# Side-chain swaps in a minibinder against a TfoX N-terminal domain-containing protein

The target was a TfoX N-terminal domain-containing protein from an unclassified Anaerotruncus.

Target sequence: MASTPDFMQFVEEQLREAGAISHYKMMGDYVVYCDLKVVGAVCGNQFYIKRLPVSEPFFPNATPVAPTGGKDTHFLVENLEDTAFLAQLVRAVCDALPPPKPKKRKEKAT

Starting minibinder sequence: SNLNLSKEELKEYAREAPEQFEEGDFSSEDEVEFFFGKRLQVVKAYLGKKKVKKAEKLFKRIRIYLKQGDIKKMKKLGKEFLKIYFEAIAKALQ

A model of the two together, with the target as the first chain:
Amino acid sequence: MASTPDFMQFVEEQLREAGAISHYKMMGDYVVYCDLKVVGAVCGNQFYIKRLPVSEPFFPNATPVAPTGGKDTHFLVENLEDTAFLAQLVRAVCDALPPPKPKKRKEKAT
Amino acid sequence: SNLNLSKEELKEYAREAPEQFEEGDFSSEDEVEFFFGKRLQVVKAYLGKKKVKKAEKLFKRIRIYLKQGDIKKMKKLGKEFLKIYFEAIAKALQ
Repeated sequence: MASTPDFMQFVEEQLREAGAISHYKMMGDYVVYCDLKVVGAVCGNQFYIKRLPVSEPFFPNATPVAPTGGKDTHFLVENLEDTAFLAQLVRAVCDALPPPKPKKRKEKAT
Repeated sequence: SNLNLSKEELKEYAREAPEQFEEGDFSSEDEVEFFFGKRLQVVKAYLGKKKVKKAEKLFKRIRIYLKQGDIKKMKKLGKEFLKIYFEAIAKALQ
């Protein structure tokens, strides 16, 4: 089942303390960016953060998942109400990623 | 597994695929995984093993050329992948 625009908007609101949050819609779901770097995805009205060495400590008891393909690429972020946790998580992931490359395609910002 | 896509969703996703493919710079592995990975789910839902294996093989090769920076070959294989994807869409819309 695809994701709703209202859910994507809610996720962006909950992540806004981490940085400049934006998204791009594909097949009813969304790629999620922080400071123009891909940090995760919204699929099936759930938010998934990229699995990196820096994000693993945030999920000590979770099994990694693959919402759009690959294997063990993401963690499901079950708690979307704790904005301080989300800001720390997303900022850690974003800071660990290389600078974004210039894009010709305009990205949708919120 | 079963994808419960409506005919309107299938038509929408079919229309957006060429535009996103041609306008995508695919500068990151995440965008390639999102674009092709989601569409592979449709291929798996509506086509048989032989077509699924062909699509999986194409996707694997797309990742390799992306990693090598060979965007021309990656896009050539992407077009072949999309032909299979549109076959799956057509099957689903029957």

Nothing was measured at the bench: all structures and all effects on binding were computational predictions.

## 1. Y13->M

In the starting design, which served as the first reference, Y13 of binder helix 1 lay against target M27 and G28 and hydrogen-bonded to the M27 backbone. The candidate carrying Y13->M ranked worse. Methionine still touched M27 but lost the hydrogen bond and the G28 contact, suggesting that a greasy side chain alone could not replace tyrosine.

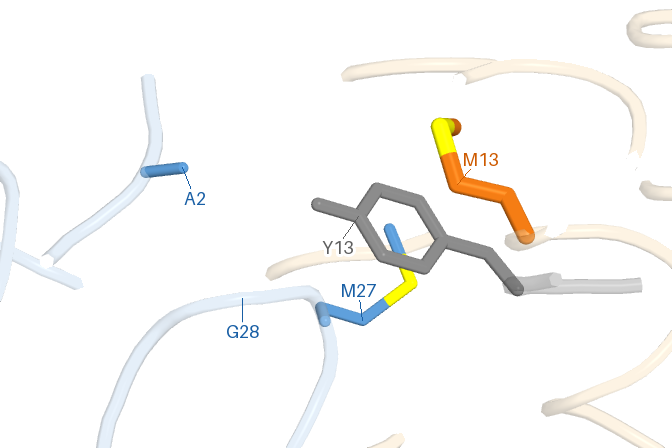
Y13->M, with the old side chain in gray, the new one in orange, and target A2, M27 and G28 in blue. Only one of the repeated predictions is pictured each time, with dashes for its possible hydrogen bonds; the text goes by what most predictions agree on, which may be fewer bonds.

## 2. F35->M

The swap F35->M replaced a ring in binder helix 2 that rested on target M26. Predicted binding was weaker. The new methionine reached the same partner, but its flexible chain probably offered a less snug surface than the flat ring.

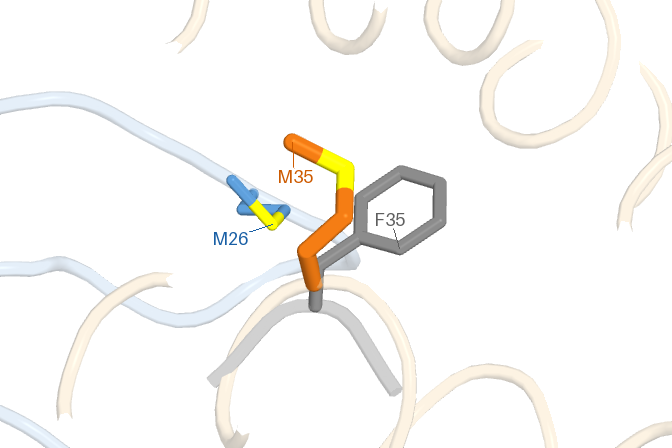
F35->M beside target M26.

## 3. F35->N

F35->N put a small polar amide in place of the same ring on target M26. The modelled interface deteriorated. Asparagine kept that contact, while binder Y13 parted from target G28 and binder Q20 from target Y24. Both replacements of F35 were consistent with a preference for phenylalanine's size and shape.

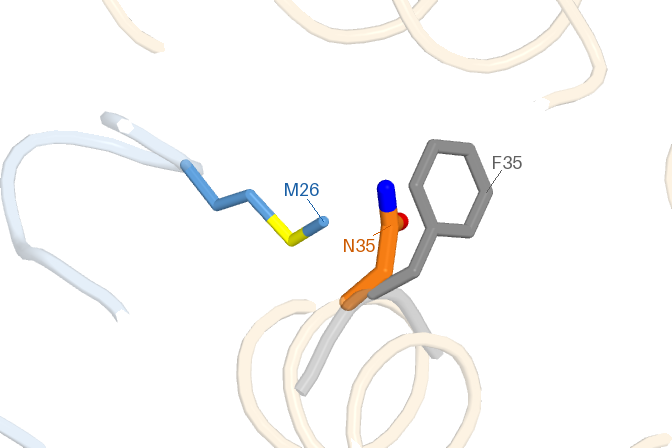
F35->N next to target M26.

## 4. Y13->F, Q20->R and D25->N

This candidate combined Y13->F, Q20->R and D25->N. Binder Y13 had bonded to the target M27 backbone, Q20 had touched target Y24 and bonded to the K25 backbone, and D25 had only grazed target residues 102 to 104.

It ranked far worse. F13, lacking a hydroxyl, lost its hydrogen bond, whereas R20 kept glutamine's contacts and added a bond to Y24; N25 stayed peripheral. Binder R63 also approached the like-charged target K71. The missing bond and this repulsion may both have contributed.

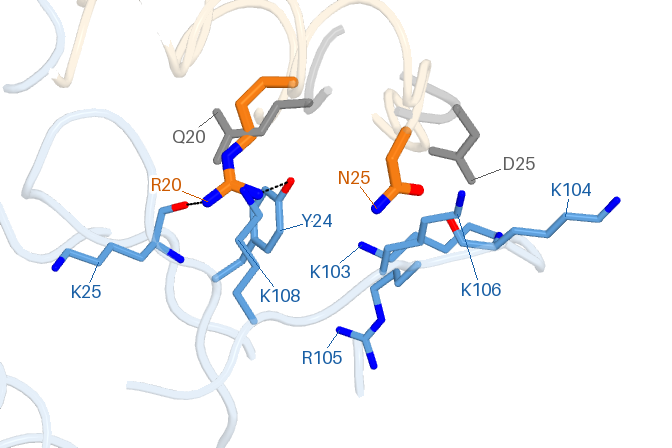
Q20->R and D25->N with target residues including Y24, K25, K103 and K104.

## 5. E16->I, K38->Q and R39->K

E16->I, K38->Q and R39->K all altered binder neighbours of target M27. E16 had bonded to its backbone, K38 and R39 had lain against it, and K38 had also formed a salt bridge with target D29.

The modelled interaction got much weaker. The binder could not be placed reliably, leaving the new contacts unknown. Chemically, isoleucine could not supply E16's side-chain hydrogen bond, nor glutamine K38's charge.

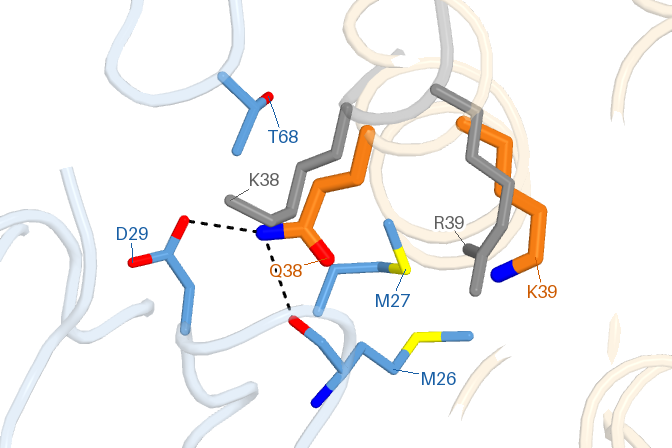
K38->Q and R39->K near target M26, M27, D29 and T68.

## 6. Q20->E, E33->L and K38->L

Q20->E changed the binder's partner for target Y24 and K25, E33->L a residue skimming target T68, and K38->L the lysine paired with target D29. Together the swaps were expected to reduce affinity.

L38 retained target M27 but lost the salt bridge, while E20 and L33 made only glancing contact. Binder Y13 and E16 also lost their bonds to the M27 backbone, so a general loss of polar anchoring was the likely cause.

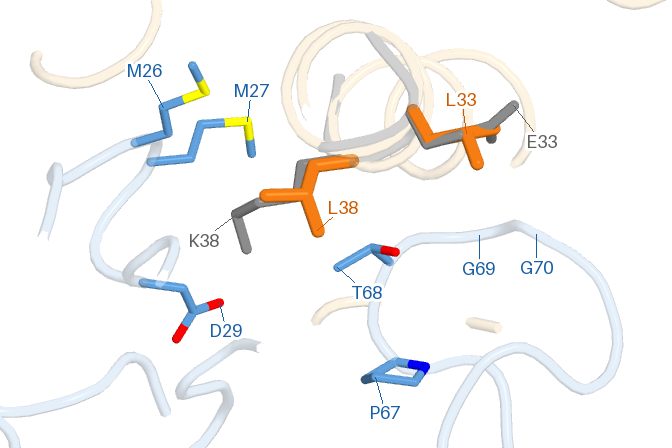
K38->L and E33->L with target residues including M27, D29 and T68.

## 7. E23->F, F35->L and K38->R

The next candidate carried E23->F, F35->L and K38->R. Binder E23 had no lasting partner, F35 sat on target M26, and K38 met target M27, D29 and T68.

Predicted binding was much weaker, and the binder shifted. R38 kept the D29 salt bridge, F23 found no partner, and L35 moved to M27, from which binder Y13 detached. Preserving the positive charge apparently could not offset the rearrangement, though no single swap could be blamed.

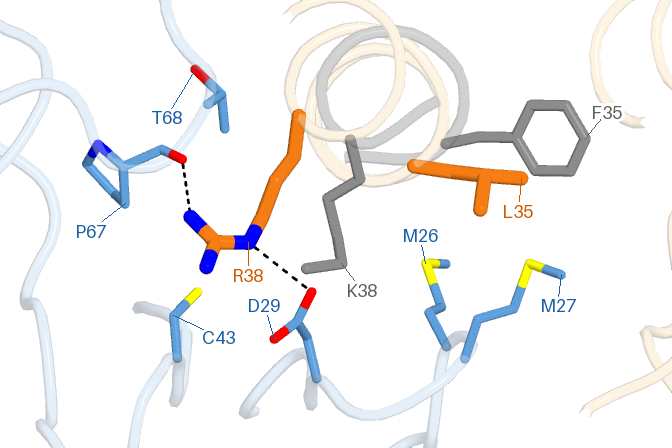
K38->R and F35->L among target M26, M27, D29, C43, P67 and T68.

## 8. E16->H, E23->G and E33->M

E16->H, E23->G and E33->M each removed a binder glutamate. Only E16 had been firmly engaged, through the target M27 backbone.

The modelled interface deteriorated sharply. H16 and G23 held no stable contact, M33 merely brushed target T68, and the binder moved, breaking the bond from its Y13 to M27. Loss of the E16 bond or loosening of helix 1 by glycine could have been responsible.

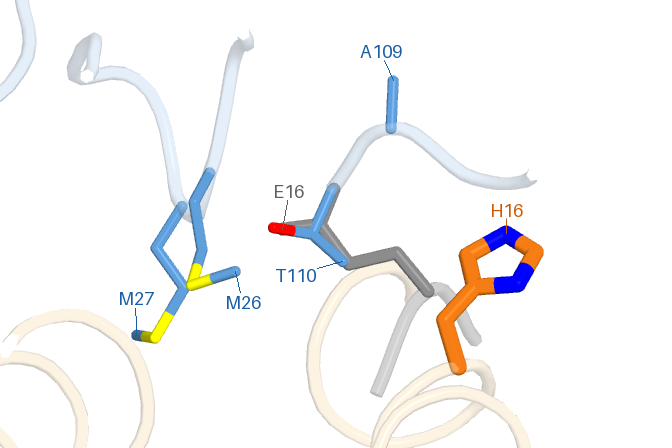
E16->H with target M26, M27, A109 and T110.

## 9. S27->N, S28->N and G37->Q

S27->N and S28->N changed a binder loop, where S27 touched target K101 and S28 grazed target V38. In helix 2, G37->Q replaced a glycine that scarcely reached target T68.

This candidate ranked better and became the reference. The asparagines behaved like the serines, while Q37 settled against target T68 and G69. Elsewhere, binder Q20 reached target M26, binder E23 bonded to target Y24, and binder E31 leaned on target Y33. The broader contact plausibly helped, but credit belonged to the set.

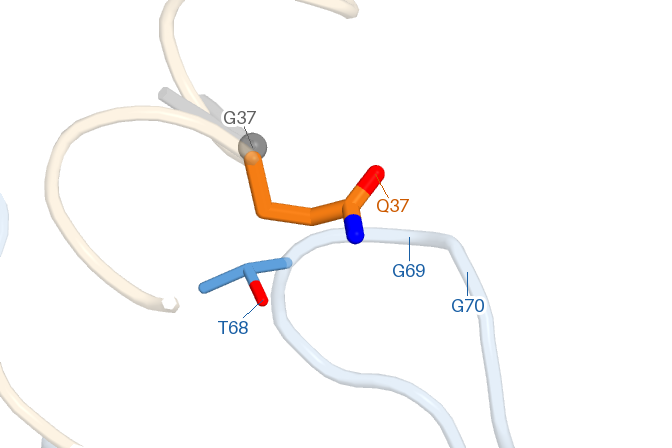
G37->Q beside target T68, G69 and G70.

## 10. E16->W, F35->Y and Q37->M

The new reference received E16->W, F35->Y and Q37->M, at positions that had met the target's M27 backbone, M26, and T68 with G69, respectively. These swaps were expected to reduce affinity greatly.

Y35 and M37 kept their predecessors' partners, but W16 had none. The lost backbone bond was the visible difference, although a hydroxyl in the nonpolar surroundings of M26 might also have been costly.

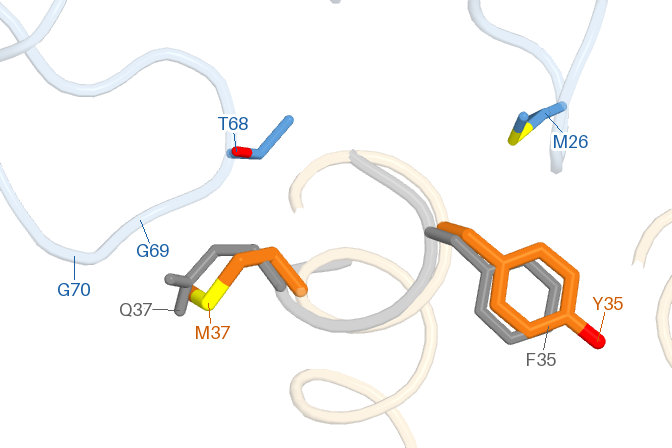
Q37->M and F35->Y with target M26, T68, G69 and G70.

## 11. Q20->E

Q20->E was now made alone, turning the amide that touched target Y24 and M26 and bonded to the K25 backbone into an acid. The modelled interaction got weaker.

E20 stayed on M26 but bonded to the target M27 backbone instead, and binder Y13 and E16 lost their own bonds there. A charged glutamate side chain cannot donate a hydrogen bond as glutamine can, which may have forced the network to reorganize.

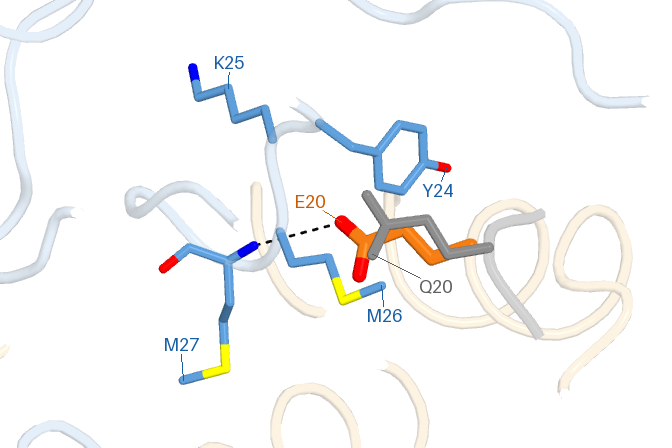
Q20->E alongside target Y24, K25, M26 and M27.

## 12. G24->L, Q37->G and L93->K

G24->L and L93->K affected binder positions without stable target contacts, while Q37->G removed the side chain lying on target T68 and G69. Predicted binding was essentially unchanged, and the reference was retained.

L24 lightly touched target M26, G37 hardly reached T68, and K93 remained free. Either the Q37 contact mattered little or the accompanying swaps compensated for it.

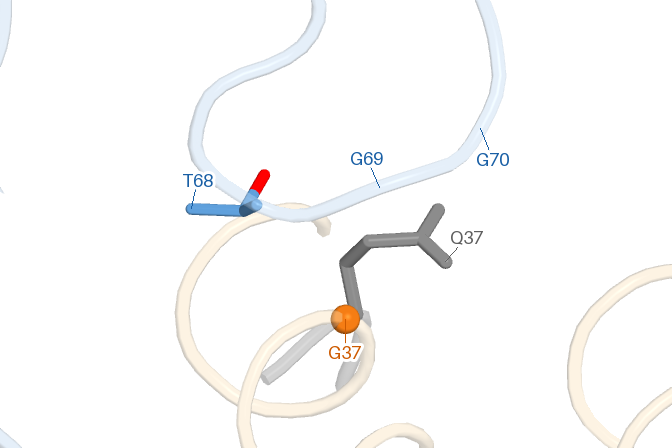
Q37->G near target T68, G69 and G70.

## 13. E12->K, Q20->E and F26->L

Here E12->K and F26->L accompanied Q20->E. Binder E12 had brushed target K25, Q20 had bonded to that residue's backbone, and F26 had lacked a regular partner.

The candidate ranked far worse. In a shifted pose, K12 was disengaged, L26 met target K104, and E20 again bonded to the target M27 backbone as binder E16 let go. The penalty exceeded that of Q20->E alone, suggesting a further cost from one or both companions.

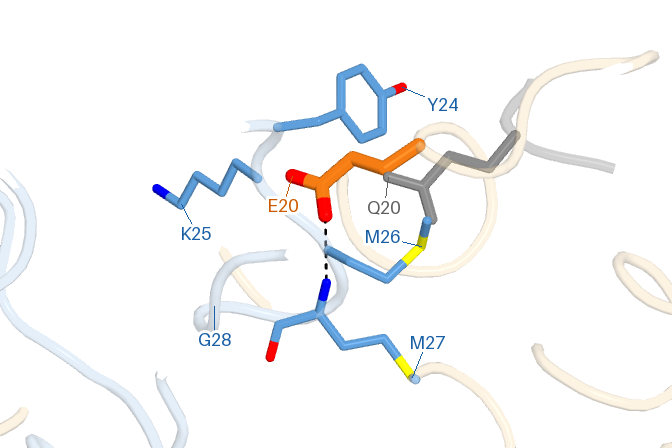
Q20->E with target Y24 through G28.

## 14. E31->R

E31->R reversed the charge of a helix 2 residue that touched and hydrogen-bonded to target Y33. The candidate ranked about the same and was not carried forward.

R31 kept the Y33 bond, added one to target Y24 and reached target M26. Losses elsewhere, including the packing of binder Q20 against M26 and binder D30 against target K50, may have cancelled these gains.

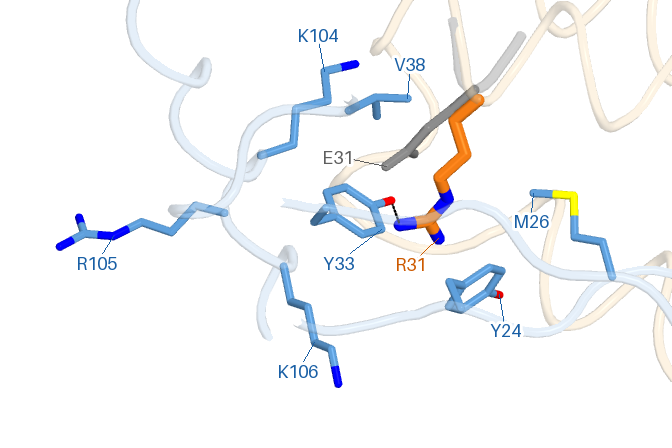
E31->R with target residues including Y24, M26 and Y33.

## 15. E23->D, G24->L and K60->R

E23->D shortened a binder residue that bonded to target Y24 and, through its own backbone, to target R105. G24->L and K60->R changed positions with no persistent contact. The modelled interface improved, making this the reference.

D23 lacked the Y24 bond in this model but kept the R105 bond and lay against that arginine, a suitable neighbour for an acid. L24 grazed target M26 and R105, R60 stayed free, and binder K38 gained a bond to the target M27 backbone. A closer local fit seemed plausible, but the swaps were not separated.

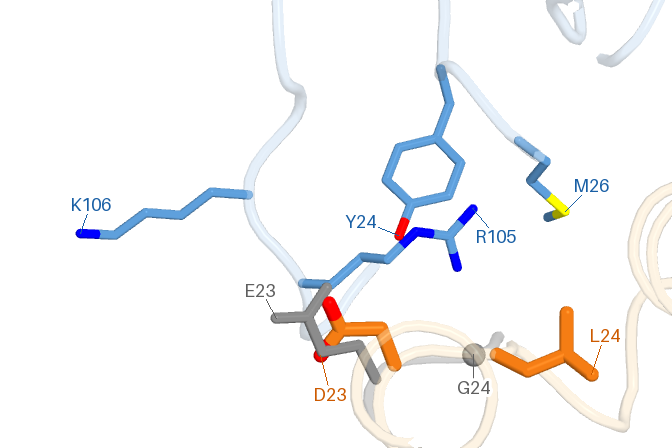
E23->D and G24->L near target Y24, M26, R105 and K106.

## 16. I64->K

I64->K placed a charge in binder helix 3, where isoleucine had made no sustained contact with the target. Predicted binding was stronger, and the candidate became the reference. K64 did not engage the target either, so the contacts did not explain the gain.

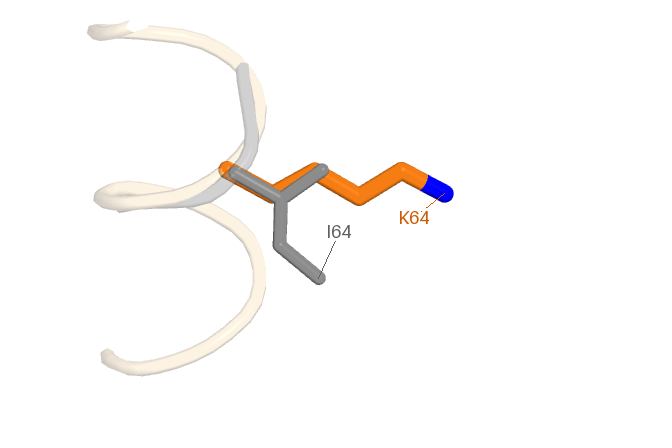
I64->K, with no target residue near enough to be drawn.

## 17. D30->E, V42->A and Y85->W

D30->E lengthened a binder acid that touched target V38 and formed a salt bridge with target K50. V42->A and Y85->W changed residues at the fringe of target M27. The modelled interaction got weaker.

E30 still touched both partners but lost the salt bridge, A42 fell out of contact, and W85 rested on M27. The ion pair may have needed aspartate's shorter reach, although the other swaps could also have mattered.

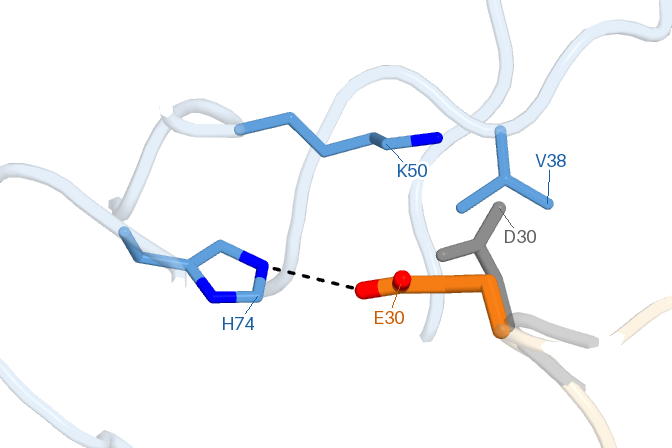
D30->E with target V38, K50 and H74.

## 18. R39->Y

R39->Y introduced a ring where the binder's arginine had lain along target M27. The swap was expected to reduce affinity. Y39 kept that contact and binder V42 joined it, but binder Y13 and E16 lost their bonds to the M27 backbone. The stiffer side chain probably disturbed their alignment.

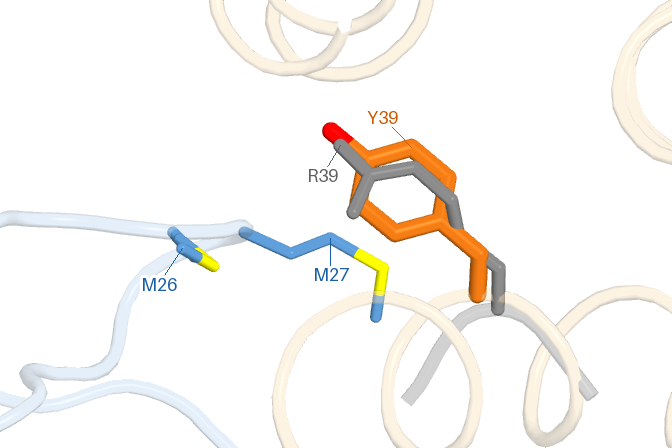
R39->Y beside target M26 and M27.

## The final design and what the predictions favored

Candidate 16 was the best overall and ranked far better than the start, with a confidently predicted interface. It carried E23->D, G24->L, S27->N, S28->N, G37->Q, K60->R and I64->K.

Final sequence: SNLNLSKEELKEYAREAPEQFEDLDFNNEDEVEFFFQKRLQVVKAYLGKKKVKKAEKLFRRIRKYLKQGDIKKMKKLGKEFLKIYFEAIAKALQ

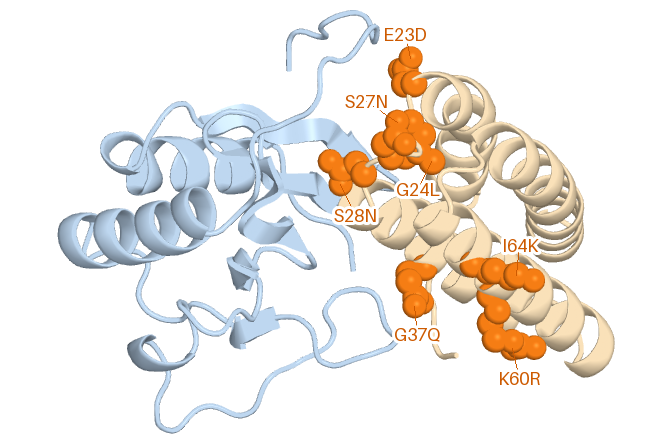
The final complex, with the target in pale blue, the binder in pale orange and side chains differing from the start as orange spheres.

The predictions favored a binder that covered target M26 and M27 while hydrogen-bonding to the nearby backbone. On binder helix 1, this meant tyrosine at 13, glutamate at 16 and a neutral amide at 20. On helix 2, it meant phenylalanine at 35, arginine at 39, lysine at 38 to pair with target D29, and probably a short acid at 30 for target K50. The evidence for 16, 30 and 38 came only from combined swaps. Binder F34 nestled among target M26, D29, Y30, V31, A41, C43 and T68, and looked central but was never varied.

Gains came from swaps outside this core. In the final model, binder D23 met target Y24 and R105, and binder Q37 touched target T68, though neither was tested alone. Position 31 accepted either glutamate or arginine, both bonding to target Y33.

The predictions argued against an acid at binder position 20, replacing F35, and trading hydrogen bonds or salt bridges for nonpolar contact. Above all, they favored keeping binder Y13 and E16 bonded to the target M27 backbone, an arrangement that even swaps at other positions could break.